# Shaping a minibinder against ATP synthase subunit delta

The target is ATP synthase subunit delta from Clostridia, and the binder is a three-helix protein of 64 residues. All structures and binding effects here are computed predictions, not experimental findings.

Target sequence: MSNRSLARRYAQALFLSSQEKDMLNEVEAELKMVVKTIEDSEQLAAIINRDVISPDEKKALLVKVFDGKISSQTMNFIKLVLDKRREKYLQEMLVEYTILANTARNMLEAEVRTAAELSPRQEEQLKKSLSDFTGKEVLLKIELDPSLLGGVVIRIGDKVYDGSARQQLQSLKKRLESVHFEGDRGEIAT

Starting design: SSSEDEKISNAILSMLMTLYQLIEQFPGNYEKGVKTFARLIKENEDEMTPEALKEAKEALKELQ

Modelled complex:
Amino acid sequence: MSNRSLARRYAQALFLSSQEKDMLNEVEAELKMVVKTIEDSEQLAAIINRDVISPDEKKALLVKVFDGKISSQTMNFIKLVLDKRREKYLQEMLVEYTILANTARNMLEAEVRTAAELSPRQEEQLKKSLSDFTGKEVLLKIELDPSLLGGVVIRIGDKVYDGSARQQLQSLKKRLESVHFEGDRGEIAT
Amino acid sequence: SSSEDEKISNAILSMLMTLYQLIEQFPGNYEKGVKTFARLIKENEDEMTPEALKEAKEALKELQ
Repeated sequence: MSNRSLARRYAQALFLSSQEKDMLNEVEAELKMVVKTIEDSEQLAAIINRDVISPDEKKALLVKVFDGKISSQTMNFIKLVLDKRREKYLQEMLVEYTILANTARNMLEAEVRTAAELSPRQEEQLKKSLSDFTGKEVLLKIELDPSLLGGVVIRIGDKVYDGSARQQLQSLKKRLESVHFEGDRGEIAT
Repeated sequence: SSSEDEKISNAILSMLMTLYQLIEQFPGNYEKGVKTFARLIKENEDEMTPEALKEAKEALKELQ
């Protein structure tokens, strides 16, 4: 098993647990702090990286350093890593965790209802456009709904976007602005 | 048929106007959103009626 494959397994376990507890960002920040603190202290790095020092001794040291500064979620993960003698891969675990957390934060699911089938080109245009507008990677869930009168309706989270309602509102707004705007224009009002 | 052509144009316009709403909801990407909206109109204009195209271009003007 490669070092990256091992680090990914540990990172994925931490990621899934942290996501379930809604702690993705907190755990990421805490793991970064732990890794950086170890890297920046020659004394701490020397102790953590010595094979002759038991996992229990290493855990006791890290509790003294980080107690009250990191969550039990992060502390329990670090303790597991020490018990398995995997502490030399902590930096790689952080890298893999960060990739997973970034992907989860940067994805957006868009439910699309459409009156007619979208061509592969139109589907790609929609996905790319939504990504450009939202700044996120968009996953499309497309459903054909023949009851829609020539329309496309998109749902993102709790919000629904329906262009036909917007078109009706814009048409009304233009009629109202045309009346007021003509009254305010010098060519017409004078 | 002309009825099928009108249905295709209306579907494109509905998609564009739905996307128009999203630009206003994500102001952190507004400039990119406006450029993308303009490009979408150009890429789809051949399948739009003159009336639908006029509405899409007017929506673009409101963003600029």

The binder's first helix lies across target helices and strands, with M15 and L19 against target L126, and S14 and T18 hydrogen-bonding to the target backbone. The second helix follows the target's Q125 to F133, and the third reaches target Q170 and K174. Every substitution is in the binder, and each mutant is made from and compared with the best design so far, the incumbent.

## 1. K32->S

Binder K32, in the second helix, packs against target D132 and forms a salt bridge with it. Is K32->S harmful or helpful?

Harmful, the prediction suggests. The mutant has no reliable placement on the target. Serine is short and uncharged, so losing the reach to D132 is a plausible cause.

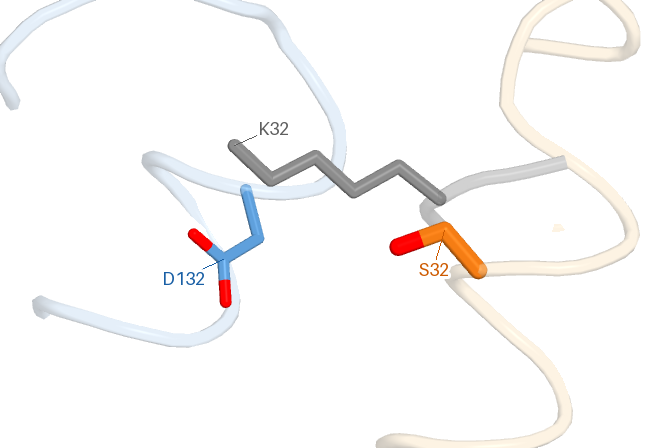
K32->S beside target D132, with the old side chain gray, the new one orange and target residues blue, as in all close-ups. Each close-up shows one of several predicted models, with close polar atoms joined by dashes; only those that persist from model to model count as bonds in the text.

## 2. Q21->L

In the first helix, binder Q21 rests against target Y161 and R166 and hydrogen-bonds to the backbone of D162. Is predicted binding worse or better with Q21->L?

Better, and this mutant becomes the incumbent. Leucine only grazes target Y161, D162 and G163, so its contacts do not explain the gain. It may help by favoring a helix, or by being cheaper to strip of water than an amide.

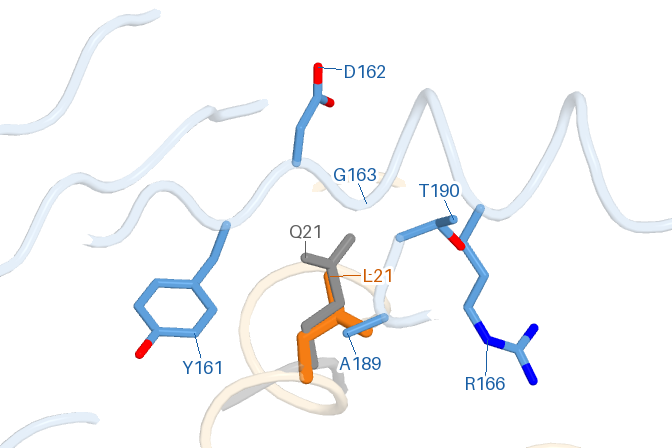
Q21->L with target Y161, D162, G163 and R166.

## 3. T36->I

Binder T36, in the second helix, touches target S129, D132 and F133 and hydrogen-bonds to D132. Would the T36->I mutant bind less well than the incumbent?

No, it is predicted to bind better, and I36 is carried forward. Isoleucine keeps the same neighbors without the hydrogen bond, and its larger nonpolar surface probably suits F133. The pose also shifts: binder A11 and M15 meet target L118 and S14 bonds to T114, while L13 leaves Q167, M15 leaves V152 and M17 leaves G163.

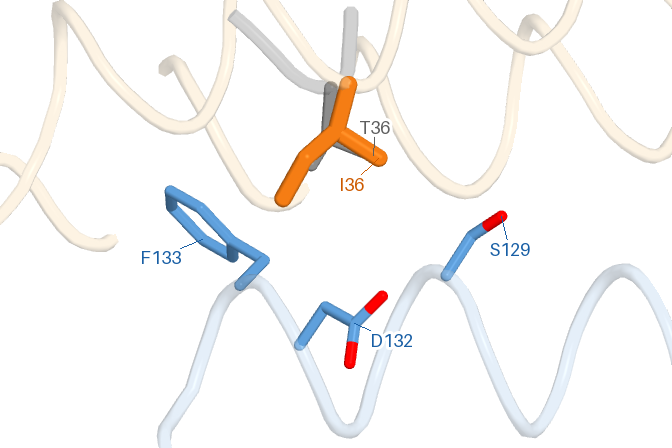
T36->I with target S129, D132 and F133.

## 4. A11->S + S14->R + N44->D

In the first helix, binder A11 sits against target L118 and S14 hydrogen-bonds to T114. In the second, N44 brushes target Q125. Is A11->S + S14->R + N44->D harmful or helpful?

Very harmful in the model, which finds no dependable pose. A bulky arginine may not fit where serine lay close to the target, but this mutant cannot separate the three substitutions.

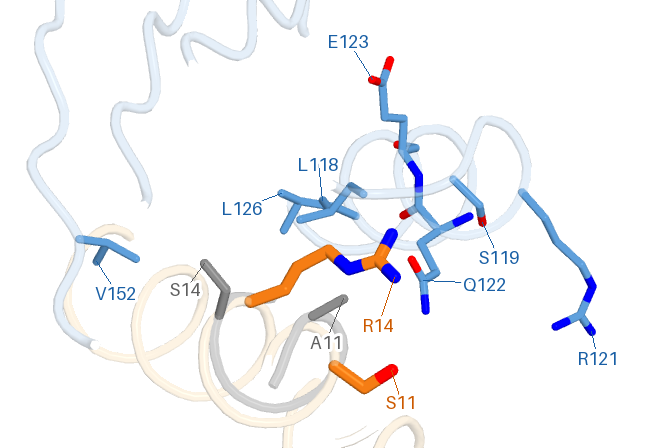
S14->R and A11->S, laid onto the earlier design's pose, near target L118, Q122, L126 and V152.

## 5. L40->K

Binder L40, in the second helix, lies against target Q125. Is predicted binding worse or better with L40->K?

Far worse, and the mutant's position on the target is uncertain. Lysine puts a positive charge near target K128 in place of a nonpolar side chain. Repulsion or lost packing could be responsible.

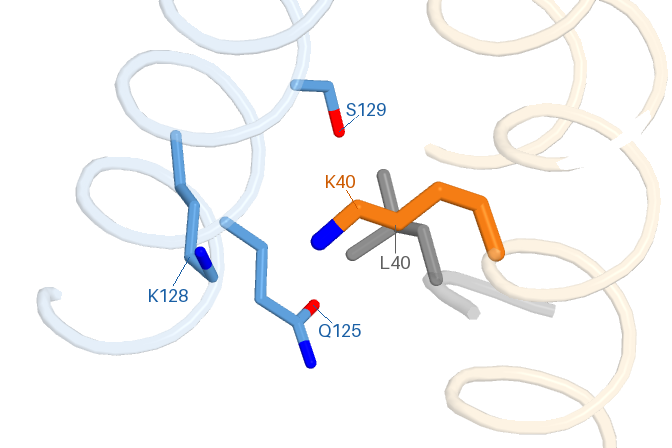
L40->K with target Q125, K128 and S129.

## 6. A11->R

Binder A11 offers a methyl group to target L118. Would the A11->R mutant bind less well than the incumbent?

Yes, far less well, by prediction. Arginine lies along target E117 and hydrogen-bonds to its backbone, but no longer touches L118. Binder M17 also loses target V152, and L19 loses F133. The long, charged side chain seems to trade nonpolar packing for a polar contact worth less.

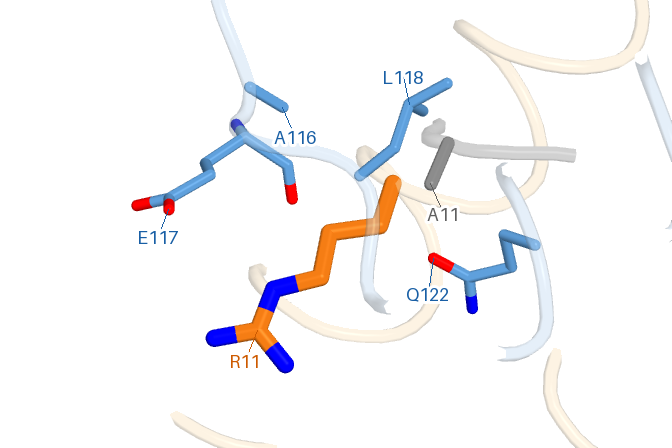
A11->R with target A116, E117, L118 and Q122.

## 7. E43->Q

Binder E43, in the second helix, hydrogen-bonds to target Q125. Is E43->Q harmful or helpful?

Neither, according to the prediction, so E43 stays. Glutamine also bonds to Q125, which suggests that this neutral partner needs no charge opposite it.

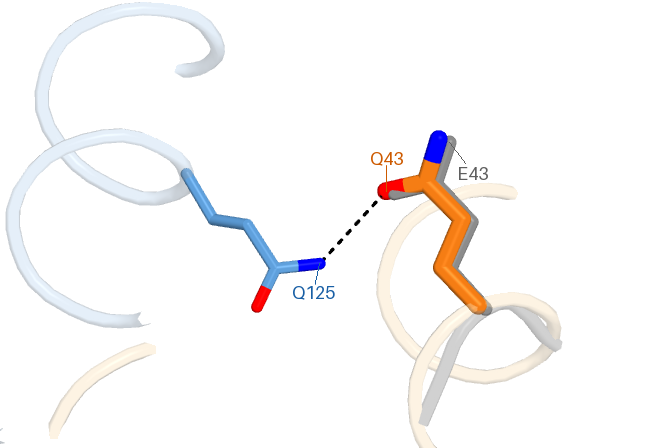
E43->Q beside target Q125.

## 8. A11->S

This substitution adds a hydroxyl to binder A11, which touches target L118. Is predicted binding worse or better with A11->S alone?

Worse, though less so than with the triple substitution of mutant 4. Serine keeps L118 and hydrogen-bonds to the backbone of target E117. Binder I12 gains target Q122 and E55 gains Q170, but M15 loses L118, M17 loses V152 and L22 loses F133. As with arginine, bonding to E117 apparently fails to repay disturbed packing along the helix.

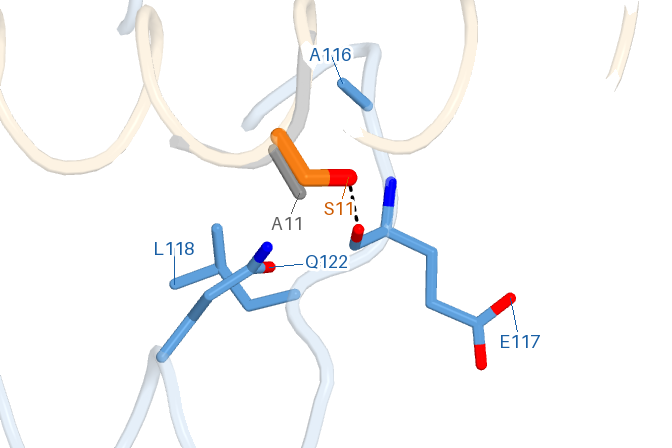
A11->S with target A116, E117, L118 and Q122.

## 9. A11->D

Here aspartate replaces the binder alanine that meets target L118. Would the A11->D mutant bind less well than the incumbent?

Yes, it is expected to bind far less well, and no trustworthy pose emerges. A carboxylate is probably ill-suited to a spot beside nonpolar L118 and near acidic E117.

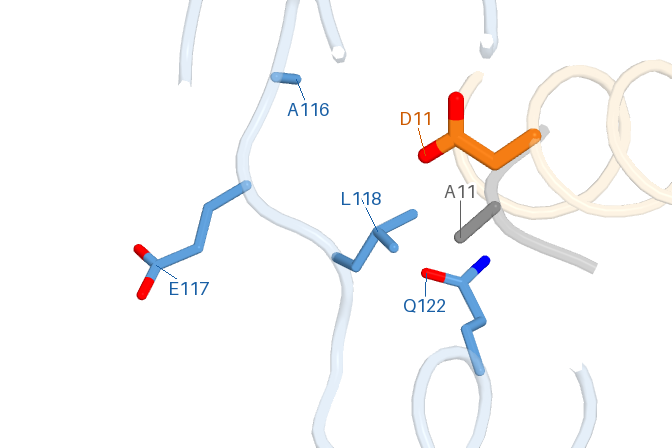
A11->D with target A116, E117, L118 and Q122.

## 10. A11->Q + L22->I + A52->Q

Binder A11 touches target L118, and L22, farther along the first helix, sits among target L130, F133 and I154. A52, in the third helix, has no lasting target contact. Is A11->Q + L22->I + A52->Q harmful or helpful?

Helpful, the model indicates, and all three pass into the new incumbent. Q11 hydrogen-bonds to the backbone of target A116 while packing against L118 and V152. I22 keeps the leucine's partners and adds Y161, and Q52 stays clear of the target. Binder S14 exchanges target T114 for G151 and the V152 backbone, M17 moves from V152 to G163, and M15 leaves L118.

Glutamine may fit because it is uncharged, unlike arginine and aspartate, and reaches farther than serine. No substitution here is isolated, however, so the credit belongs to the set.

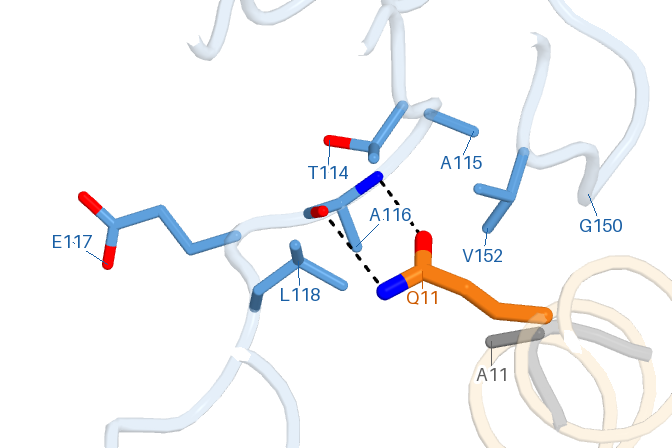
A11->Q, with the old binder laid onto the new pose, near target A116, L118 and V152.

## 11. T18->A + Q25->D + E43->Q

Binder T18 hydrogen-bonds to the backbone of target V152 and G163 and touches I154 and Y161. Q25, also in the first helix, leans on Y161. E43 bonds to target Q125 and, through a backbone hydrogen bond, to R121. Is predicted binding worse or better with T18->A + Q25->D + E43->Q?

Neither; it is about unchanged, and the incumbent stands. A18 keeps only I154 and Q43 only R121, while D25 forms a salt bridge with target K159 and both touches and hydrogen-bonds to Y161. Binder S14 gains a bond to the backbone of target S164, but F26 loses L108 and T134. Gains and losses may cancel.

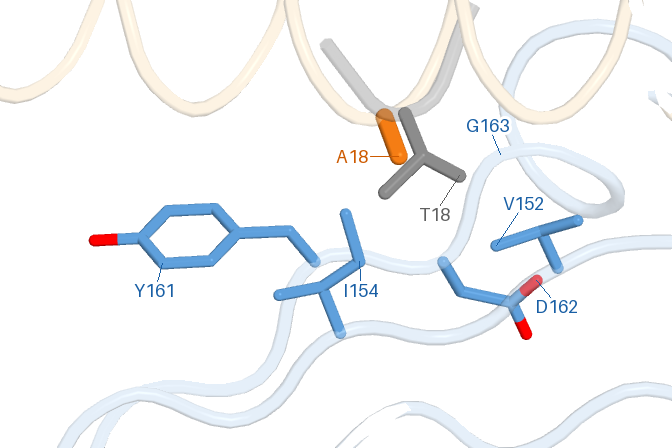
T18->A with target V152, I154, Y161 and G163.

## 12. N29->K

Binder N29, in the loop after the first helix, shares a backbone-to-backbone hydrogen bond with target F133. Would the N29->K mutant bind less well than the incumbent?

Yes, far less well in the model. Lysine lies against F133 and bonds to the backbone of target T134, and binder K32 and R39 gain polar contacts with D132. However, binder F26 loses target L108, T134 and I156. Asparagine adopts turn conformations more readily than lysine, so it may preserve the loop shape that seats F26.

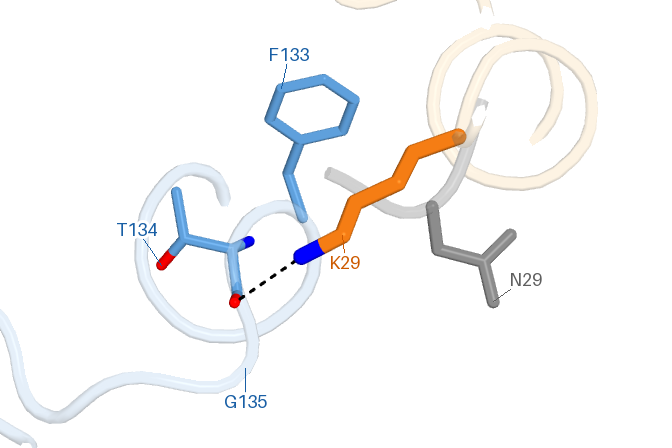
N29->K with target F133, T134 and G135.

## 13. L13->A + I22->L + I36->R

Binder L13 touches target Q167, I22 sits among L130, F133, I154 and Y161, and I36 covers S129, D132 and F133. Is L13->A + I22->L + I36->R harmful or helpful?

Harmful, as modelled. A13 hardly reaches Q167, and L22 keeps only I154 and Y161. R36 forms a salt bridge with D132, but leaves F133 and presses against the like-charged target K128. Weaker coverage of F133 and repulsion are plausible causes, though no single substitution can be blamed.

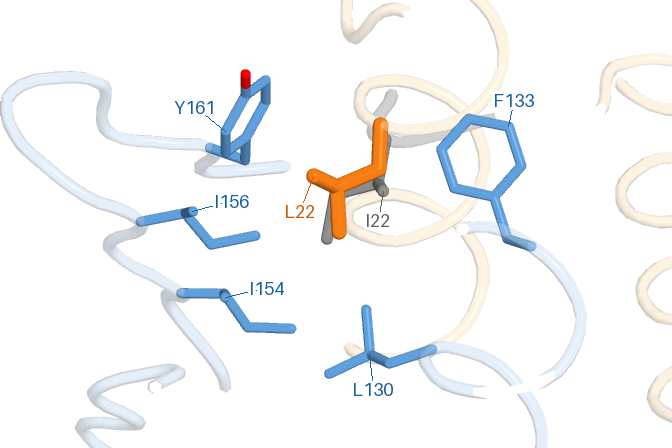
I22->L with target L130, F133, I154 and Y161.

## 14. S14->D + M15->F + I23->V

In the first helix, binder S14 touches target G151 and bonds to the V152 backbone, M15 meets L126 and V152, and I23 meets F133. Is predicted binding worse or better with S14->D + M15->F + I23->V?

Far worse, with no credible pose. Aspartate could bury a charge against the target backbone, phenylalanine could crowd L126, and valine could fall short of F133. Their effects cannot be told apart.

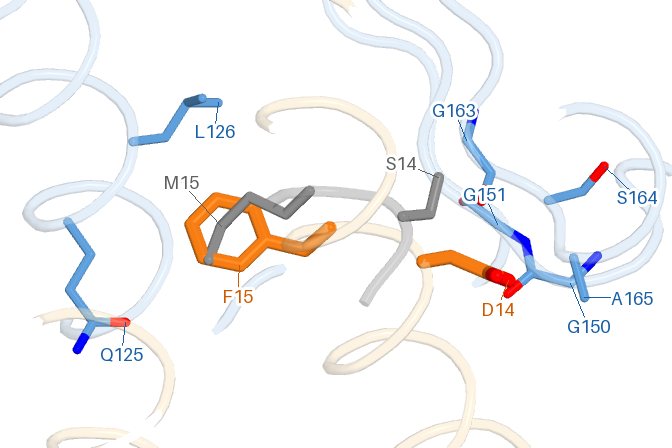
S14->D and M15->F near target L126, G150, G151 and G163.

## 15. K54->E

Binder K54, in the third helix, makes no consistent contact with the target. Would the K54->E mutant bind less well than the incumbent?

No, it is predicted to bind about as well, and K54 is retained. Glutamate also stays away from the target, which probably explains why reversing the charge matters little.

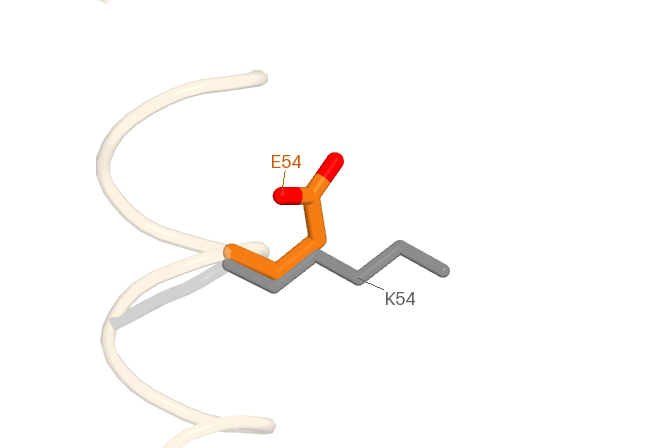
K54->E, with no target residue close enough to be drawn.

## 16. E43->Q

In the present incumbent, binder E43 bonds to target Q125 and has a backbone hydrogen bond with R121. Is E43->Q harmful or helpful in this setting?

Again neither, by prediction, and the incumbent is kept. Glutamine preserves both bonds, and binder E58 gains a salt bridge with target K174 to no evident benefit. The charge at position 43 appears dispensable.

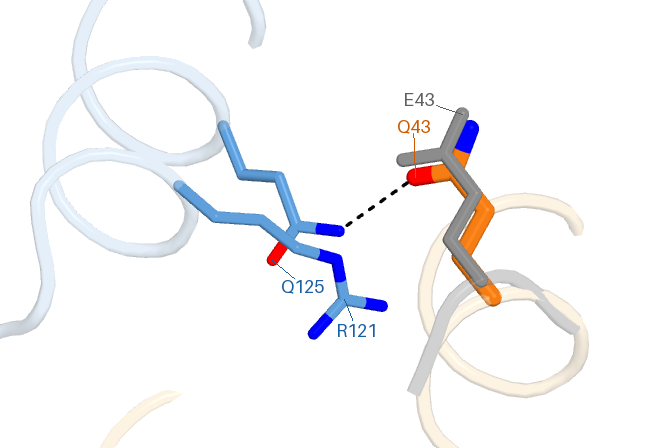
E43->Q with target R121 and Q125.

## 17. E55->M

Binder E55, in the third helix, only skims target Q167 and Q170. Is predicted binding worse or better with E55->M?

Worse, so E55 remains. Methionine packs against both glutamines, but binder R39 nears the like-charged target K128 and F26 loses L108, T134 and I156, as in mutant 12. Extra contact at this polar edge may tilt the binder and unseat its loop.

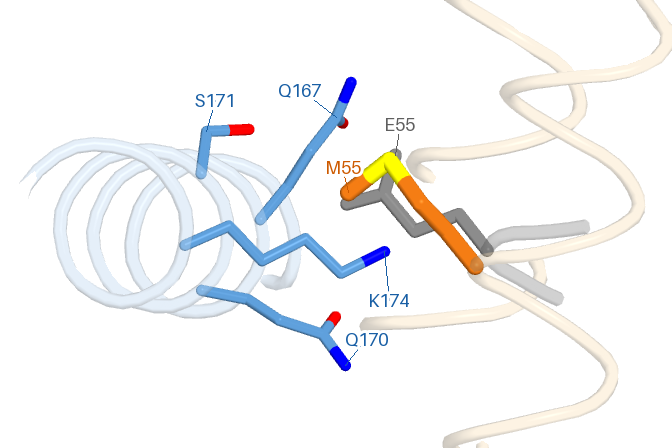
E55->M with target Q167, Q170, S171 and K174.

## What this target wants from a binder

The best design is mutant 10, carrying A11->Q + Q21->L + L22->I + T36->I + A52->Q. It is predicted to bind far better than the starting design, and its interface is modelled with confidence.

Final design: SSSEDEKISNQILSMLMTLYLIIEQFPGNYEKGVKIFARLIKENEDEMTPEQLKEAKEALKELQ

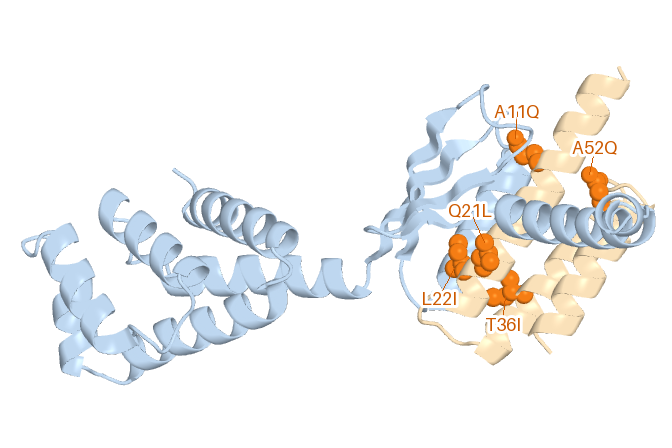
The final complex, with the target pale blue, the binder pale orange and side chains that differ from the start as orange spheres.

The predictions favor nonpolar coverage of target L126, L130, F133, V152 and I154, supplied by binder M15, L19, I22, I23 and I36. Leucine is preferred to glutamine at binder position 21, and to lysine at 40. Binder F26 reaches target L108, F133, T134, I156 and Y161, and seems to depend on the loop around N29.

Among the binder's polar residues, the predictions favor a long lysine at 32 facing target D132, and neutral glutamine at 11, though that was tested only in combination. Small S14 and T18 bond to the target backbone. Both mutants placing a charge at 14 fare badly, while one with alanine at 18 holds level, all alongside other substitutions. Position 43 accepts an acid or an amide, and 54 accepts either charge.

The predictions disfavor charge or serine at binder position 11, lysine at 29, methionine at 55 and, tentatively, new positive charge near target K128. Added hydrogen bonds and salt bridges repeatedly bring no predicted gain when nonpolar packing is lost along with them.